# Shaping a minibinder against a DUF4406 protein

The target was a bacterial protein containing a DUF4406 domain. Its binding site was largely helical, with contributions from strands and loops.

Target sequence: MGTNTKKVYIAGKVTGLNYREAFTEFKKIEKDLIGQGYEVINPLEIVPSNNSWEDAMKICIRELTSCYAIYLLPNWHQSRGAKLEAHIASELGLEFTGEESCKNTILKIN

Starting 85-residue minibinder: NHVSEAAAQGAKAEFKRVLLESIETNPDLTPAKKQKLRVYVENLGERLLADARQARNMQEAQEVLKRFMRRASAIIQAEATGDDQ

Modelled complex:
Amino acid sequence: MGTNTKKVYIAGKVTGLNYREAFTEFKKIEKDLIGQGYEVINPLEIVPSNNSWEDAMKICIRELTSCYAIYLLPNWHQSRGAKLEAHIASELGLEFTGEESCKNTILKIN
Amino acid sequence: NHVSEAAAQGAKAEFKRVLLESIETNPDLTPAKKQKLRVYVENLGERLLADARQARNMQEAQEVLKRFMRRASAIIQAEATGDDQ
């Protein structure tokens, strides 16, 4: 079913954290984005628990291709999956959001 | 009304200057990754220019520049960090 609501994909590190901690962080961002009027793709909620990494990534990449933006959690760059998703998002022209992706840029246009 | 061509070209030039300097001075990038990222930044600069030409004022042009900077900075960061997680 098509919608006019922009979808945002949440990408971040899961491995190296306990699952409960990762789930809480992803859910916090999901709720914030929903409160801003976005539809949210939360990978921890769309991937069946017993999927291989490859099968999980196939599901996630499929959903990512329909998104308006990718939201990068602070330690995303330490995750193989999140880095792959970021590369795909960049090639597809998605918007990049999240605090870490914005912090190192101070720009002026002359 | 759209920003001037000079303003749009200026946004592209600033993008390339900042990102190419970031690439060249990054001690965590191999020469191969630097070359890959140079090509990436050049190509992304052309996409930035197309969007910047559609900006209705300098504030919108600055937002175009910020969006592309966020994207490029994220990719450079991803390439500079290993898959050791």

All structures and effects on binding described here came from computed models of the complex, not from measurements. Each candidate was made from, and compared with, the best design so far, called the parent sequence.

## 1. Arg67Leu, Ala78Trp and Glu79Arg

After Arg67Leu, Ala78Trp and Glu79Arg in binder helix 3, the predicted interface was plausibly less stable. Neither this candidate nor the starting design could be placed reliably on the target, so contacts offered no explanation.

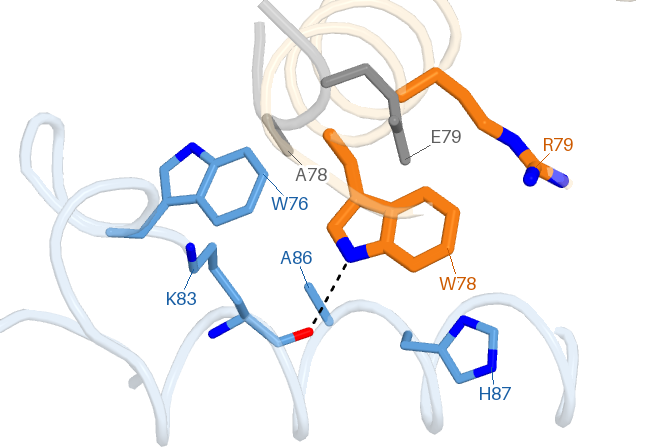
Ala78Trp and Glu79Arg near target Trp76, Lys83 and His87, with old side chains gray, new ones orange and target residues blue. Here and below, any dashes link polar atoms that lie close in one sampled model; the text counts only contacts that most of the models share.

## 2. Ala74Gln

The Ala74Gln mutant, also altered in helix 3, looked like a step backward in the models. Its placement was again too uncertain to interpret, and the starting design remained the parent sequence.

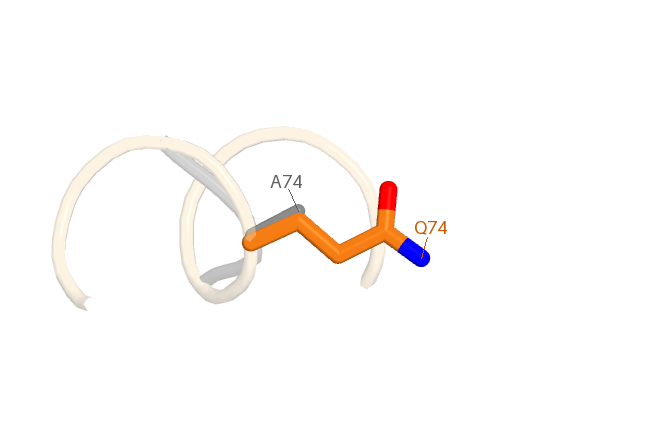
Ala74Gln, with the old binder laid onto the new pose.

## 3. Gln77Leu and Gly82Pro

When the binder took on Gln77Leu and Gly82Pro, the result was a large improvement in predicted binding. The complex now had a credible arrangement, with Leu77 in helix 3 resting against target His77, while Pro82 in the following loop grazed target His77, Gln78 and Lys83. Leucine may have supplied a nonpolar surface for the ring, and proline may have stiffened the loop, but their effects could not be separated. Both changes were carried forward.

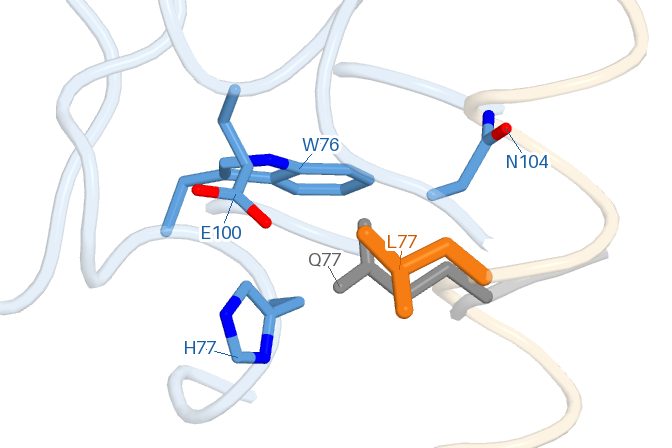
Gln77Leu near target Trp76 and His77.

## 4. Ala74Met and Glu79His

With Ala74Met and Glu79His, the modelled interface was plausibly far less stable. Binder Ala74 had nestled against target Trp76 and Phe96, and methionine also reached target Leu72, perhaps crowding a space suited to a methyl group. Further along helix 3, Glu79 had hydrogen-bonded to target His87, which the new histidine only brushed. Either change could have been responsible.

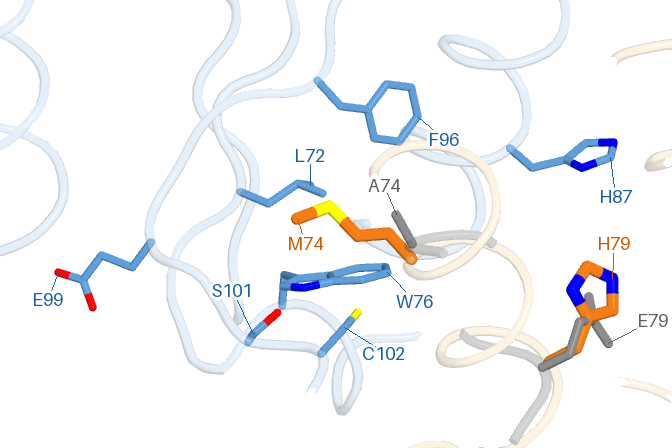
Ala74Met and Glu79His near target Leu72, Trp76, His87 and Phe96.

## 5. Ala74Met, Ile75Leu and Ala78His

The mutant carrying Ala74Met, Ile75Leu and Ala78His looked like a long step backward in predicted binding, and its placement became uncertain. In the parent sequence, Ile75 lay against target Ala86, His87 and Ser90, and Ala78 against target Trp76 and Lys83. Enlarging both alanines while reshaping the isoleucine may have kept helix 3 from seating closely.

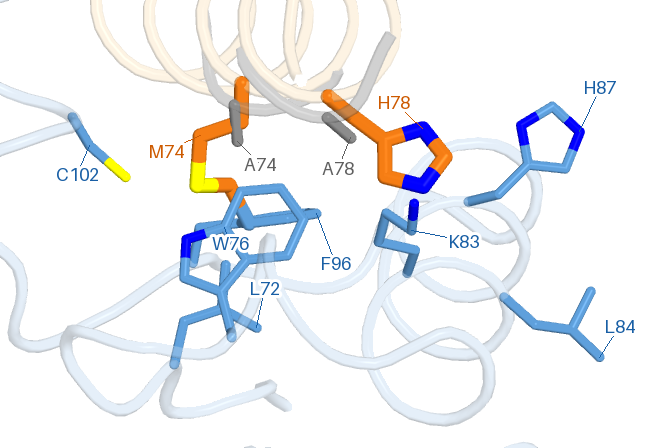
Ala74Met and Ala78His near target Trp76, Lys83 and Phe96.

## 6. Lys66Arg, Arg70Lys and Ala74Thr

Giving the binder Lys66Arg, Arg70Lys and Ala74Thr brought a large predicted loss of binding. Binder position 66 gained only a glancing contact with target Leu107. Binder Arg70 had formed a salt bridge with target Glu95, whereas lysine lay against target Phe96, Thr97 and Cys102. Threonine kept alanine's aromatic neighbours, but its branched, polar side chain may have suited them poorly.

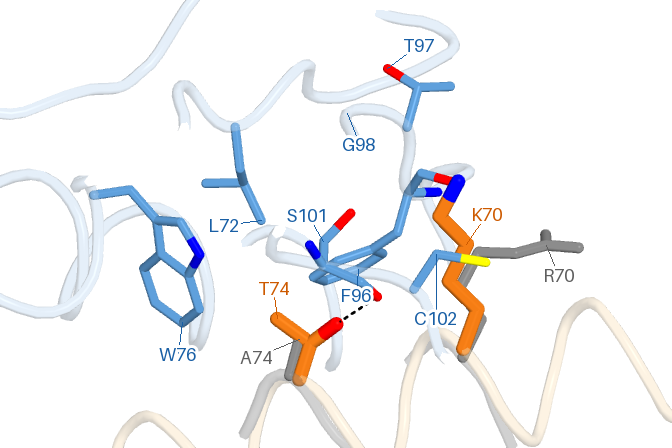
Arg70Lys and Ala74Thr near target Trp76, Phe96, Thr97 and Cys102.

## 7. Lys66Met, Ile75Gly and Ile76Phe

After Lys66Met, Ile75Gly and Ile76Phe, the computed interface was plausibly much less stable, with no dependable arrangement. Of these helix 3 residues, only Ile75 had made substantial contact. Glycine removed that side chain and tends to loosen helices, making it a likely but unproven cause.

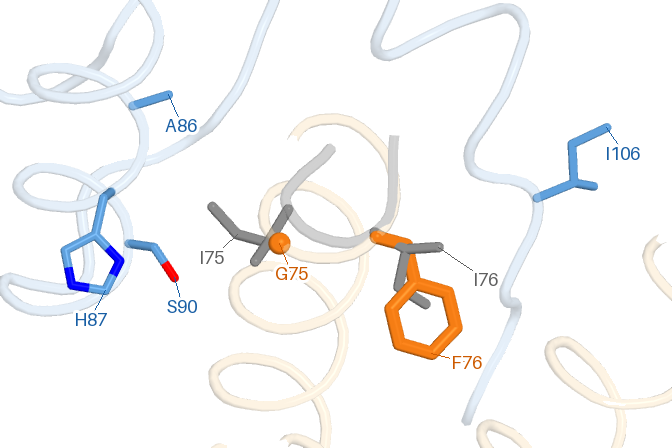
Ile75Gly and Ile76Phe near target Ala86, His87, Ser90 and Ile106.

## 8. Met69Ala

The Met69Ala mutant looked like an improvement in the models. Methionine in helix 3 had leaned on target Ile109, while alanine only skimmed target Ile106 and Ile109. Elsewhere, binder Ser73 gained contact with target Cys102, and binder Asp84 lost its salt bridge to target Lys13. A smaller, helix-favoring residue perhaps let the helix settle better. This candidate became the parent sequence.

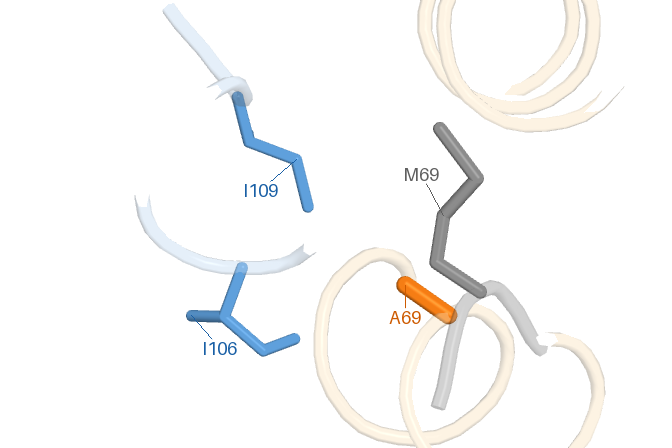
Met69Ala beside target Ile106 and Ile109.

## 9. Glu14Trp and Pro82Ser

When the binder took on Glu14Trp and Pro82Ser, predicted binding weakened. Glu14 in helix 1 had hydrogen-bonded to the backbone and side chain of target Asn110, and tryptophan traded these bonds for packing against target Ile109. Loop position 82 stayed peripheral, but binder Arg70 lost its hydrogen bond to the backbone of target Phe96. The lost polar contacts may have outweighed the new packing.

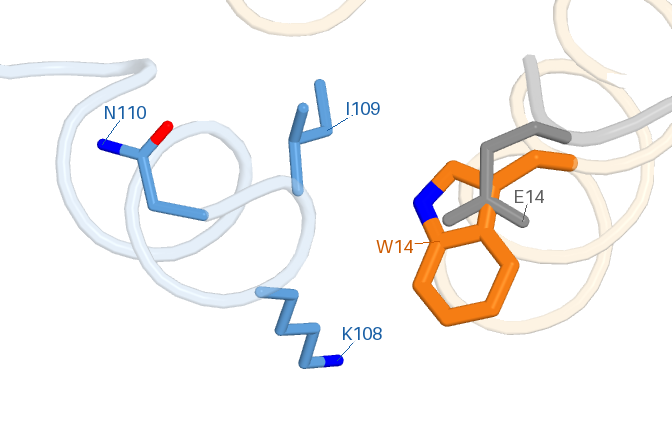
Glu14Trp near target Lys108, Ile109 and Asn110.

## 10. Arg71Leu and Ala74Leu

With Arg71Leu and Ala74Leu, the predicted interface was plausibly far less stable, and the binder could no longer be placed reliably. Arg71 in helix 3 had lain along target Ser90, Gly93 and Phe96, illustrating how a long, charged residue can provide packing. Leucine may have been too short there, too bulky at position 74, or both.

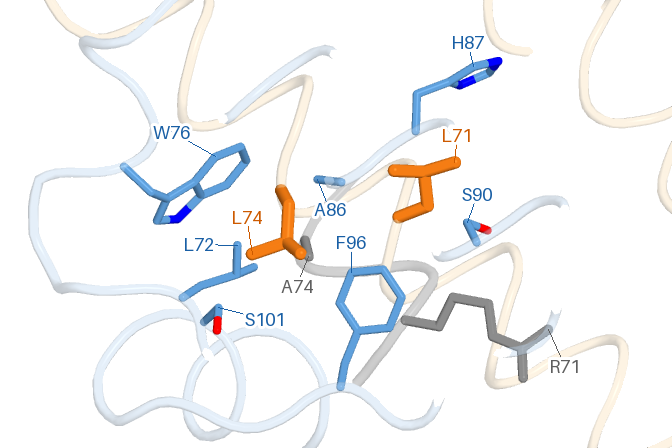
Arg71Leu and Ala74Leu near target Trp76, Ser90 and Phe96.

## 11. Glu14Lys, Lys66Gln and Arg67Ser

The mutant combining Glu14Lys, Lys66Gln and Arg67Ser looked like an improvement in predicted binding. Binder Gln66 packed against target Ile106 and Ile109, which lysine had scarcely reached, and hydrogen-bonded to target Asn110. Binder position 14 shifted its hydrogen bonding from that asparagine to the backbone of target Ile109. Binder Ser67 held target Glu95 by a hydrogen bond in place of a salt bridge, and binder Asp84 regained its bridge to target Lys13. A better fit around the target's C-terminus may have helped, although no change was isolated. All three were kept.

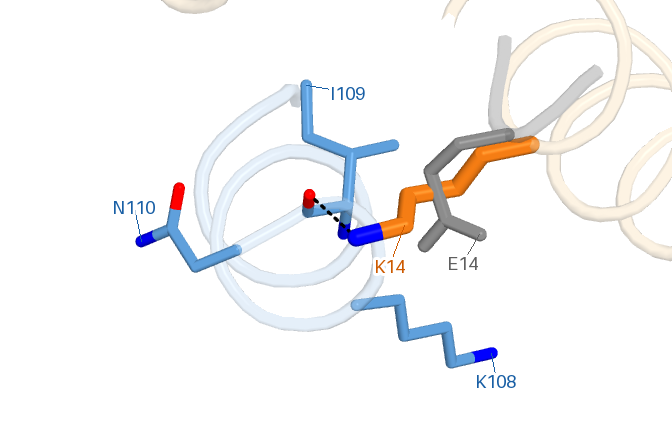
Glu14Lys near target Lys108, Ile109 and Asn110.

## 12. Arg47Ile, Ala74Ser and Leu77Ile

Introducing Arg47Ile, Ala74Ser and Leu77Ile produced a large loss of computed binding. Position 47 in helix 2 lost its hydrogen bond to the backbone of target Glu91. Binder Ser74 brought a hydroxyl to an aromatic patch, and position 77 moved from target Trp76 and His77 to Ser101 and Cys102. The backbone hydrogen bond from binder Ala78 to target Lys83 also vanished, so the damage may have had several sources.

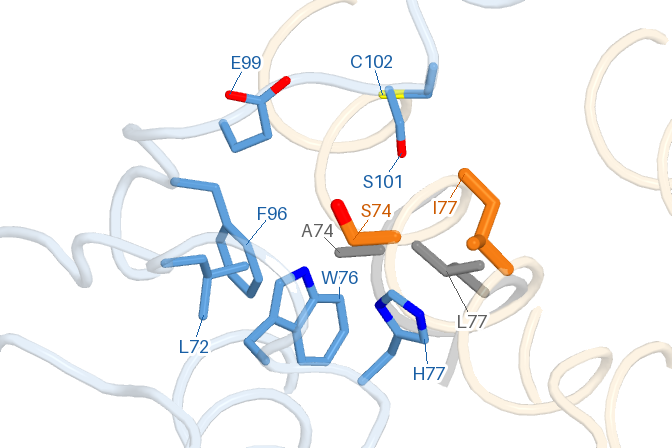
Leu77Ile and Ala74Ser near target Trp76, His77, Phe96, Ser101 and Cys102.

## 13. Val18Trp and Leu77His

After Val18Trp and Leu77His, the modelled interface was plausibly much less stable. Val18 in helix 1 had fitted against target Lys108 and Ile109, whereas the bulkier tryptophan met target Thr105 and Leu107, and binder Leu19 lost its contact with that threonine. The new histidine still touched target His77 but no longer Trp76. Contacts gained elsewhere apparently failed to offset the disturbed nonpolar packing.

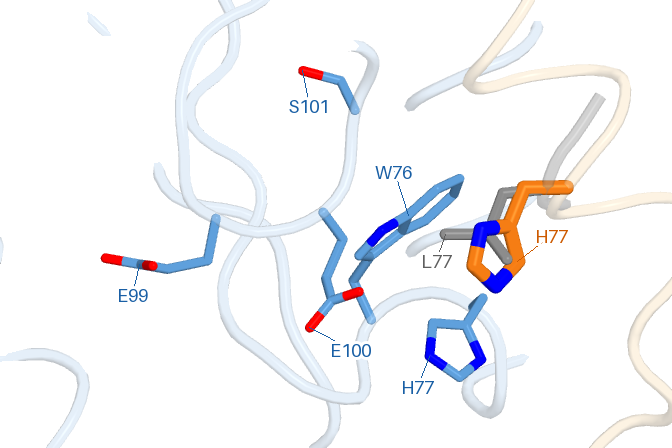
Binder Leu77His near target Trp76 and His77.

## 14. Gln66Arg and Asp83Glu

The Gln66Arg and Asp83Glu mutant looked like a wash in the predictions. Arginine preserved glutamine's packing and its hydrogen bond to target Asn110. In the binder's loop, Glu83 still touched target Arg80 and Lys83 but lacked aspartate's salt bridge to the lysine. Neither change was retained.

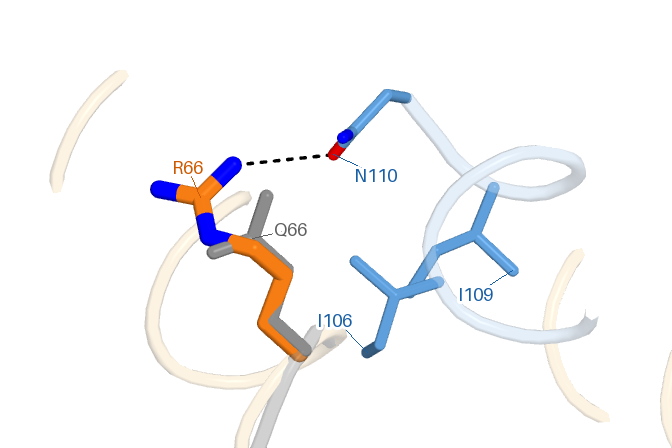
Gln66Arg beside target Ile106, Ile109 and Asn110.

## 15. Ile75His

When the binder took on Ile75His alone, predicted binding fell sharply. Isoleucine had covered target Ala86, His87 and Ser90, while the new ring merely grazed His87. Binder Tyr40 also lost its hydrogen bond to target Ser90. A flat, polar ring seemed a poor substitute for a branched hydrocarbon against this target helix.

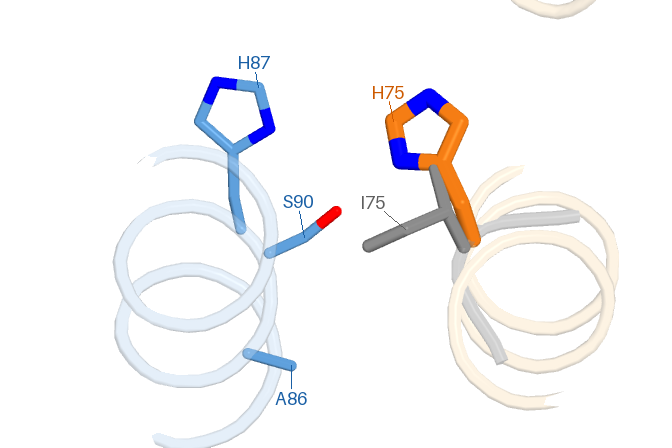
Ile75His beside target Ala86, His87 and Ser90.

## 16. Leu19Ser, Ala69Ser and Arg71Thr

With Leu19Ser, Ala69Ser and Arg71Thr, the computed interface was plausibly far less stable, and its geometry became uncertain. Binder Ala69 had made only light contacts, but Leu19 had rested on target Thr105, and Arg71 on target Ser90, Gly93 and Phe96. Short, polar side chains probably could not replace that packing.

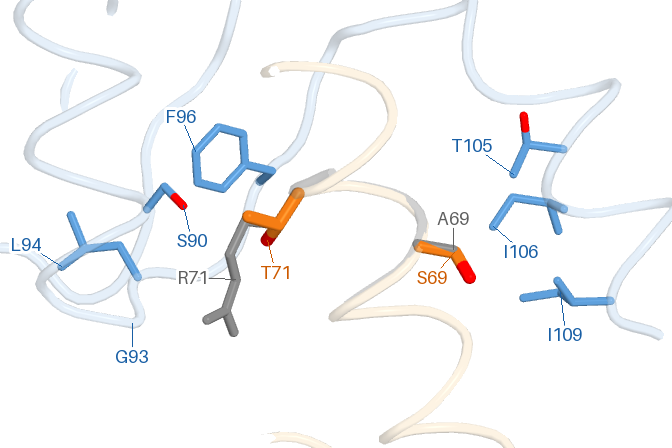
Arg71Thr and Ala69Ser near target Ser90, Phe96, Ile106 and Ile109, with the variant laid onto the earlier design's pose.

## 17. Ser73Leu

The Ser73Leu mutant looked about level with the parent sequence in predicted binding. From helix 3, leucine reached target Thr105 and Ile106 as well as Cys102, but Lys14, Val18 and Leu19 in binder helix 1 lost some packing. Gains and losses may have cancelled, and the change was not kept.

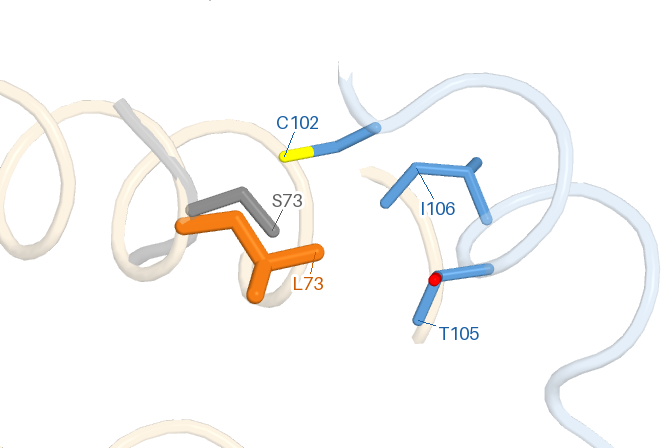
Ser73Leu beside target Cys102, Thr105 and Ile106.

## What the target wants from a binder

Candidate 11 was the best overall, with a confidently modelled interface and far better predicted binding than the start. It carried Glu14Lys, Lys66Gln, Arg67Ser, Met69Ala, Gln77Leu and Gly82Pro.

Final sequence: NHVSEAAAQGAKAKFKRVLLESIETNPDLTPAKKQKLRVYVENLGERLLADARQARNMQEAQEVLQSFARRASAIILAEATPDDQ

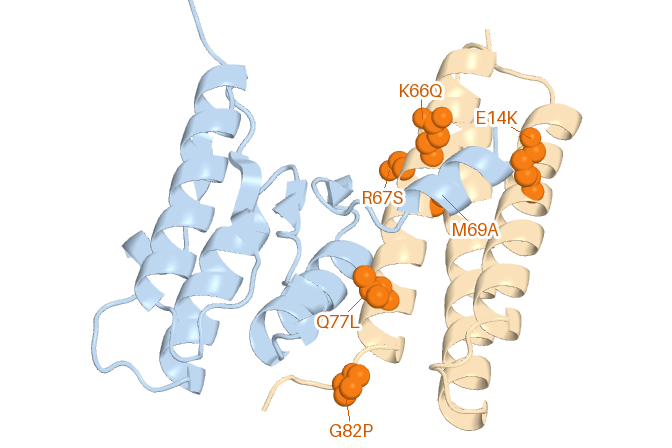
The final complex, with the target pale blue, the binder pale orange and side chains that differ from the start as orange spheres.

The predictions favored an interface carried by binder helix 3: a small Ala74 against target Trp76 and Phe96, an aliphatic Ile75 against target Ala86, His87 and Ser90, and Leu77 against target Trp76 and His77. Alanine was preferred to methionine at binder position 69, while position 66 accommodated a long hydrogen-bonding residue, glutamine or arginine.

Evidence from combined changes, which was less direct, favored keeping binder Arg70 for its salt bridge, Arg71 and the small Ala78 for packing, Arg47 and Glu79 for hydrogen bonds, and nonpolar Val18 and Leu19 against the target's last helix. Above all, the models argued against replacing Ile75 or enlarging Ala74, since every candidate that did either fared worse.